# Side-chain requirements of a minibinder against a BrnT family toxin

The target was a bacterial BrnT family toxin with the sequence: MYFEWDEKKNKTNIKKHGISFEEACQIFTDPHLLLIPDPCDSEERWNAIGFVETILFVVYTERNDGTLRIISARKANKEEINGYKNNDFRRN

The starting design was an 87-residue minibinder: RYLLVEVDVTDKDGKEITIPVVIDEEKGNVYGGIDKKAKVEKVIEDGDRRIVTAVITRNGKKFRLTFNLIKTSKGLELKSVEVEQLN

A model of the two together, with the target as the first chain:
């Protein structure tokens, strides 16, 4: 699985949120990863909620070659955490 | 570009651990696991082959990972990984 990002945005994201994109992309190994499409963007963006030491909220898009481009990353908020945990516990 | 792989490790206690690892295709840097303290020891390039050795810490246990990579037309591919627990 391949990732890319703008290094200037990575540095800004670290300064603002304390989360590096190198850390953020690791949530994609989470077997309980929750993917939510963002239909309000002209570029098809996705919101990923997954666990790496804490629950992260990661915005990304898929390039034509299947590479995932990380746009932003932050800690999930209370509602996003609840949505992530409910998805994990509600499997039948 | 960055390559994300999962490394399956059996520690000296017999416990199986899955460690996510991120490899920088350009520089060969490694960002390992949940612990941000991965340390790259060696990067060797020979044609399309690249060998990266890094040390990561997980739950107080240190592992040396040796990644055998090959550069293809579609990007960097992991051929094998060798794991050595250091403690």
């Amino acid at each position: 699985m391949y990732f890319e990002w703008d290094e200037k945005k990575n540095k800004t994201n670290i300064k603002k949120h304390g989360i590096s994109f190198e850390e953020a992309c690791q949530i994609f190994t989470d077997p309980h990863l929750l993917l939510i499409p963002d239909p309000c963007d002209s570029e098809e963006r996705w919101n990923a909620i997954g666990f790496v030491e804490t629950i992260l909220f990661v915005v990304y898009t898929e390039r034509n070659d299947g590479t995932l481009r990380i746009i932003s990353a932050r800690k999930a908020n209370k509602e996003e955490i609840n949505g992530y945990k409910n998805n994990d516990f509600r499997r039948n | 570009r960055y390559l994300l792989v999962e490394v399956d490790v059996t520690d000296k206690d017999g416990k199986e651990i899955t460690i996510p690892v991120v490899i920088d295709e350009e520089k060969g840097n490694v960002y390992g696991g949940i612990d941000k303290k991965a340390k790259v020891e060696k990067v060797i390039e020979d044609g399309d082959r690249r060998i990266v050795t890094a040390v990561i810490t997980r739950n107080g246990k240190k592992f040396r990972l040796t990644f055998n990579l090959i550069k293809t037309s579609k990007g960097l591919e992991l051929k094998s990984v060798e794991v050595e627990q250091l403690n």

The site comprised the target's N-terminal strand (M1, Y2 and F3), the nearby W5 and E7, and a helical face bearing E22, C25, Q26, F28 and T29, with E53 and D65 in flanking loops. The binder's first strand paired with the target strand through backbone hydrogen bonds, from binder Y2 to target F3 and from binder L4 to target M1. Binder P20, V22 and Y31 lay against the helical face.

All structures and outcomes described here were computed, and none was tested experimentally. Each candidate was made from the best design so far, termed the parent, and mutations always refer to the binder.

## The paired strand and the helical face

The first candidate combined Y2H and P20W, and its predicted binding weakened relative to the parent. Binder Y2 had rested against target F3 and W5 and hydrogen-bonded to E7, while P20 had met target Q26 and T29. The candidate could not be placed reliably on the target. Either a smaller ring at position 2 or a bulky tryptophan at position 20 may have spoiled the fit.

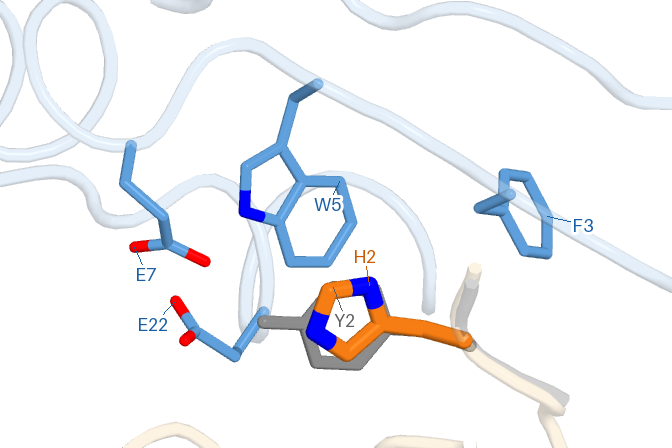
Y2H is shown with the old side chain in gray, the new one in orange, and target F3, W5, E7 and E22 in blue. The close-ups each come from a single predicted structure, whose polar contacts are dashed; the text goes by what most predictions agree on, which may be fewer bonds.

Versus the parent, Y31F with K37D was predicted to bind about equally well, and the parent was retained. Phenylalanine lay against target E22 as tyrosine had, suggesting that the hydroxyl mattered little. Position 37 made no lasting contact with either charge.

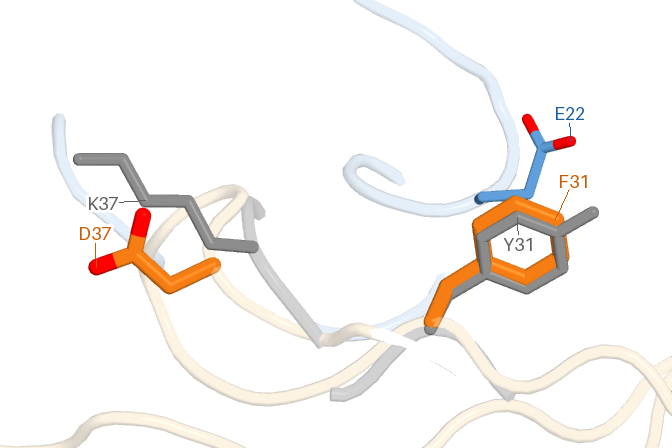
Y31F and K37D are shown with target E22.

In the candidate carrying R1S and L4N, modelled binding was far weaker than in the parent, and no dependable arrangement of the complex emerged. Binder R1 had touched target Y2, formed a salt bridge with D65 and hydrogen-bonded to T67. Binder L4 had nestled among target F3, Q26, F28 and T29. Polar asparagine probably suited that partly aromatic patch poorly, although the two mutations were not separated.

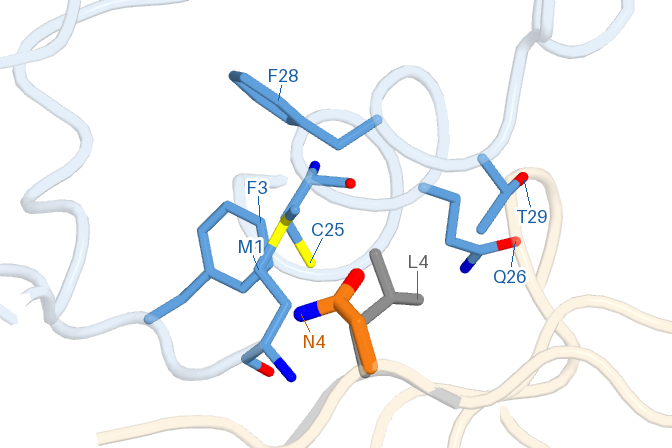
L4N is overlaid on the parent's pose, beside target M1, F3, C25, Q26, F28 and T29.

## The strands supporting the interface

The mutation G28L improved predicted binding, and this candidate became the parent. Neither residue made a persistent contact with the target, and binder Y2 lost its packing against target F3, so the contacts did not explain the gain. Replacing a flexible glycine may have steadied the binder's third strand.

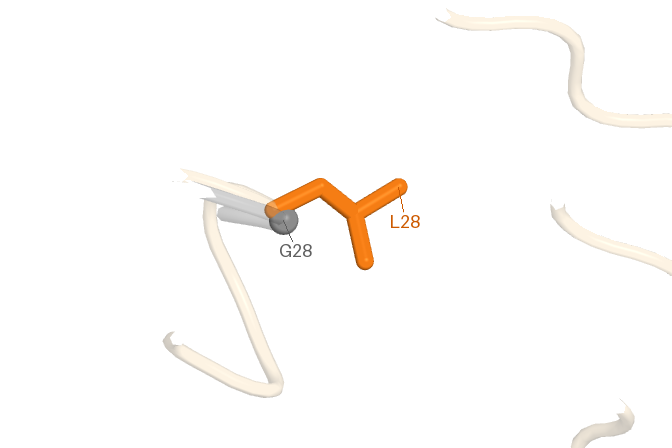
G28L is shown with no target residue close enough to be drawn.

Against this new parent, F67L was expected to bind far worse, and its position on the target was uncertain. Binder F67, in the sixth strand, had no regular contact to lose. The effect was therefore presumably indirect, perhaps because the aromatic ring supported the binder's own fold.

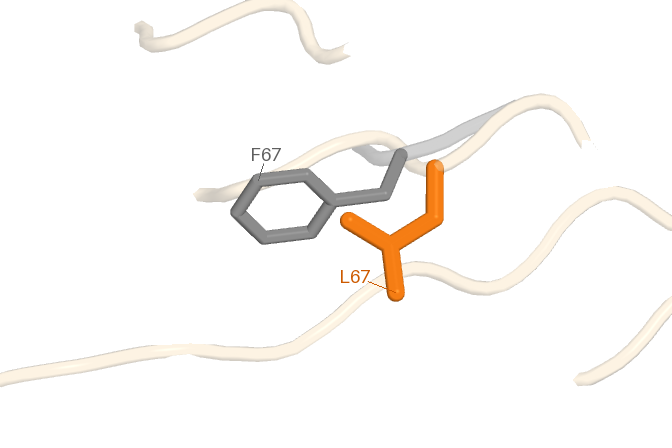
F67L is overlaid on the parent's pose, with no target residue near enough to appear.

With Y31L and G75I together, the computed association was far weaker than in the parent. Binder Y31 had leaned on target E22, and G75 had only grazed target Y2; the candidate gave no trustworthy pose for comparison. Loss of the flat ring, or crowding where glycine had left room, could each have been responsible.

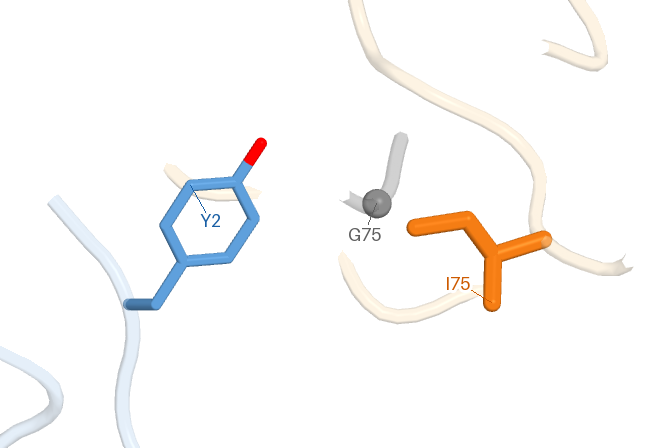
G75I is superimposed on the parent's pose, next to target Y2.

## Contacts around target Y2 and E53

The pair E25Q and I34S improved predicted binding and was carried forward alongside G28L. Glutamine preserved the contact with target Y2 while removing a negative charge. Binder I34 had packed against target E53 and made a backbone hydrogen bond to it, whereas serine merely brushed it. Less negative charge, or a small polar residue beside a carboxylate, may have suited this acidic surface, but neither mutation could be credited alone.

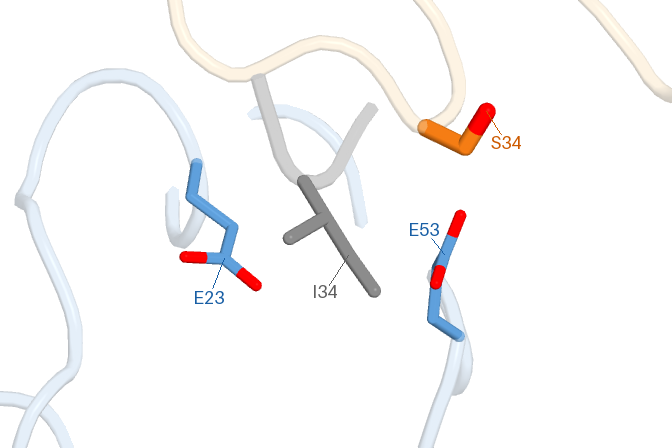
I34S is shown with target E23 and E53.

Compared with that parent, L3V with L76V was predicted to bind worse. Binder V3 still met target Y2, and V76 kept the backbone hydrogen bond to it, but binder R1 lost its hydrogen bond to target T67. The shorter, β-branched valines may have filled the available space less well than the leucines.

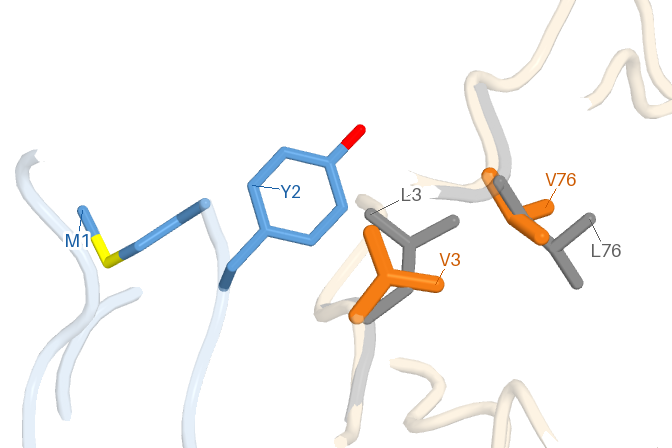
L3V and L76V are shown with target M1 and Y2.

In the candidate combining S34I and K74W, modelled binding was weaker than in the parent. The restored isoleucine packed against target E23 and E53, while tryptophan, like the lysine before it, scarcely reached target Y2. Added contact thus brought no net benefit. This was consistent with a hydrophobic residue being ill suited between carboxylates, although K74W may also have contributed.

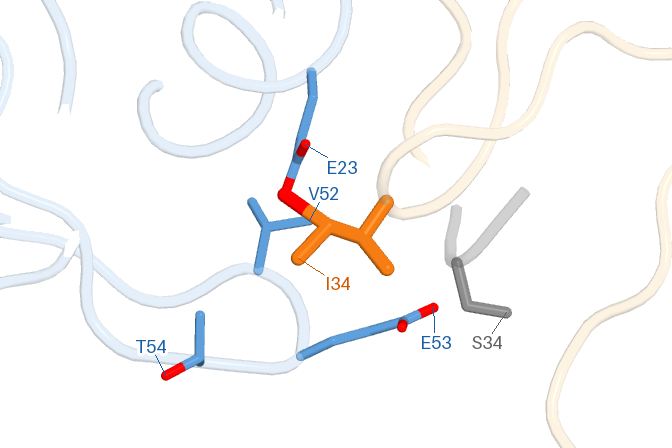
S34I is shown near target E23, V52, E53 and T54, with the parent laid onto the new pose.

## The first strand and the region around binder Y31

The single mutation Y2I weakened predicted binding relative to the parent. In that parent, binder Y2 packed against both target F3 and W5, and isoleucine kept these contacts and the backbone hydrogen bond to F3. Elsewhere, the bond from binder R1 to target T67 disappeared. A branched aliphatic group probably matched the target's aromatic residues less well than a broad ring did.

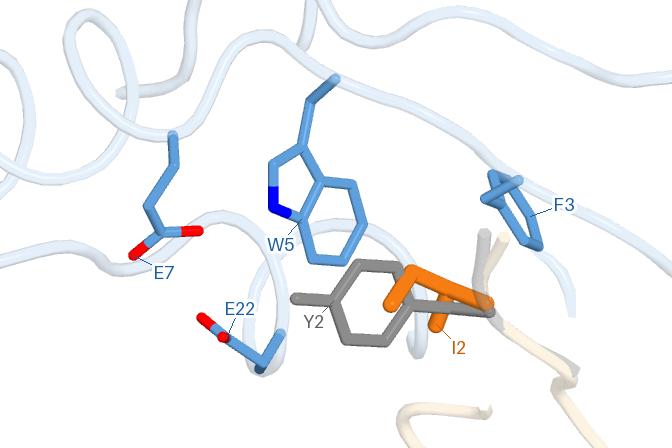
Y2I is shown with target F3, W5, E7 and E22.

Versus the same parent, Y2E was computed to bind far worse. The backbone pairing and the contact with target W5 survived, but packing against target F3 was lost. Glutamate also brought a negative charge near target E7 and E22, which may explain why it cost more than isoleucine.

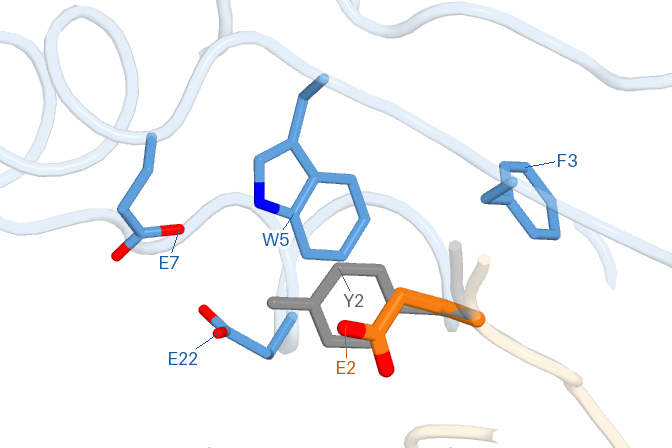
Y2E is shown with target F3, W5, E7 and E22.

For Y31H with G33S, the predicted interaction was weaker than in the parent. Histidine remained against target E22, and serine made glancing contact with target Q26 and E53, where glycine had made no steady contact. The contacts offered no clear cause; the smaller, more polar ring or reduced freedom in the loop might have been unfavorable.

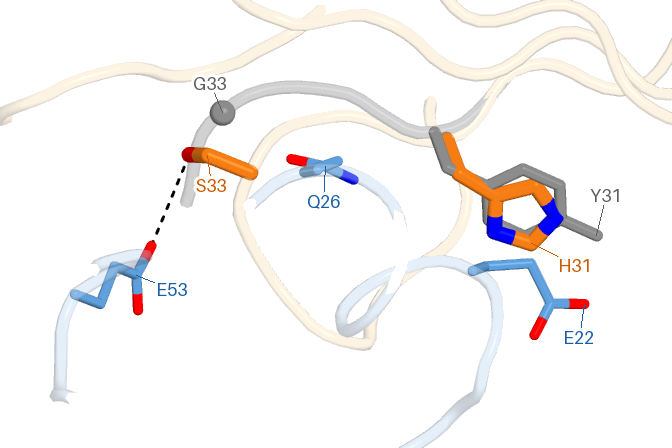
Y31H and G33S are shown with target E22, Q26 and E53.

Introducing L4H and E77S greatly weakened predicted binding and left the complex without a well-defined arrangement. Binder L4 had paired with target M1 and sat against F3, Q26 and T29, whereas binder E77 had only skimmed target Y2. As with L4N, a polar replacement for leucine was a plausible cause, but a second mutation again prevented a firm assignment.

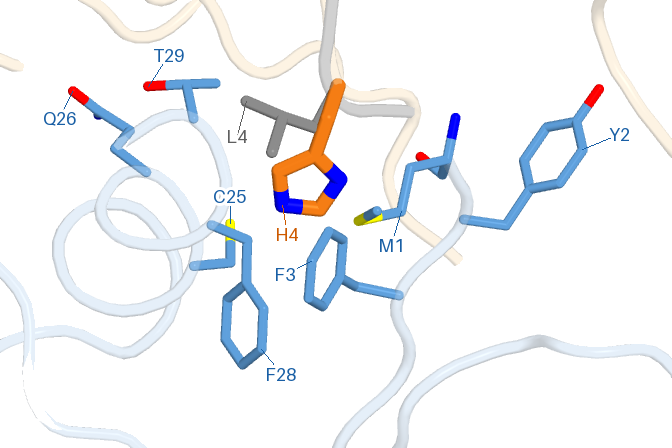
L4H is overlaid on the parent's pose, among target M1, Y2, F3, C25, Q26, F28 and T29.

Relative to the parent, R1G with E82K was predicted to bind better, and both mutations were kept. Glycine gave up the arginine's contacts with target Y2, D65 and T67 and only lightly touched F3, while binder L4 gained packing against target M1. Position 82 had no stable contact before or after. The salt bridge to D65 was therefore dispensable in this combination. A smaller terminal residue may have let the strand settle, or the charge reversal at position 82 may have helped indirectly.

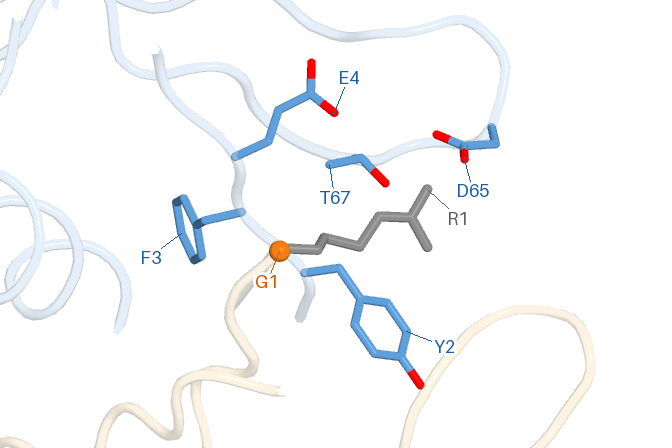
R1G is shown with target Y2, F3, E4, D65 and T67.

In the candidate bearing L4I and Y31H, modelled binding was far weaker than in the updated parent. Isoleucine retained the backbone bond to target M1 and the packing against M1, F3, Q26 and T29, and histidine still met target E22, so the contacts did not account for the loss. Y31H had earlier accompanied a smaller decline, hinting that leucine's exact shape mattered, although the parents and partner mutations differed.

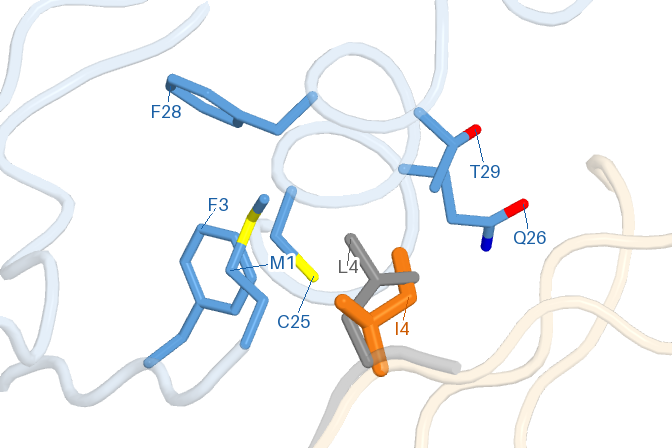
L4I is shown with target M1, F3, C25, Q26, F28 and T29.

The combination of Y31F and G33I weakened predicted binding relative to the parent. Binder F31 stayed against target E22, and I33 pressed on target V52 and E53, where glycine had hardly touched E53. Meanwhile, binder L4 lost its packing with target M1, and binder P20 lost that with target T29. Since Y31F had been tolerated alongside K37D, bulk at position 33 was the likelier cause, perhaps by shifting the binder on the site.

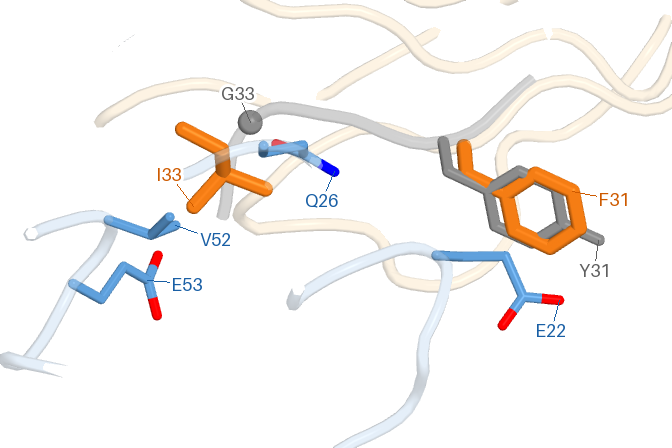
Y31F and G33I are shown with target E22, Q26, V52 and E53.

## The interface as a whole

The best design carried R1G, E25Q, G28L, I34S and E82K. Its interface was modelled with confidence, and it was predicted to bind far better than the starting design.

Its sequence was: GYLLVEVDVTDKDGKEITIPVVIDQEKLNVYGGSDKKAKVEKVIEDGDRRIVTAVITRNGKKFRLTFNLIKTSKGLELKSVKVEQLN

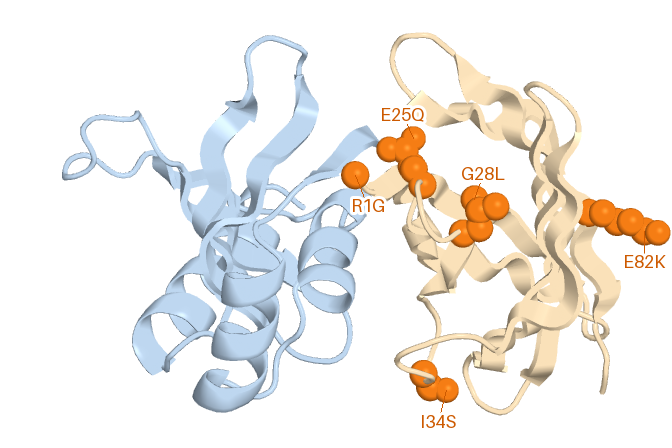
The final complex is shown with the target in pale blue, the binder in pale orange and the side chains that differ from the start as orange spheres.

The predictions favored a binder strand paired with target M1 and F3, presenting tyrosine at position 2 to target F3, W5 and E7, and leucine at position 4 to target M1, F3, Q26 and T29. On the helical face, the preferred design kept binder P20 and V22, and tyrosine or phenylalanine appeared suitable at position 31 against target E22. Around target Y2, it kept binder L3 and L76 and carried a neutral glutamine at position 25.

Beyond these contacts, the predictions favored binder L28 and F67, probably for structural support, and small residues at positions 1, 33, 34 and 75, although the evidence for small residues came only from paired mutations. They disfavored an aliphatic or, especially, an acidic residue at position 2, along with candidates that placed polar or β-branched residues at position 4 or hydrophobic bulk in the loop facing target E53.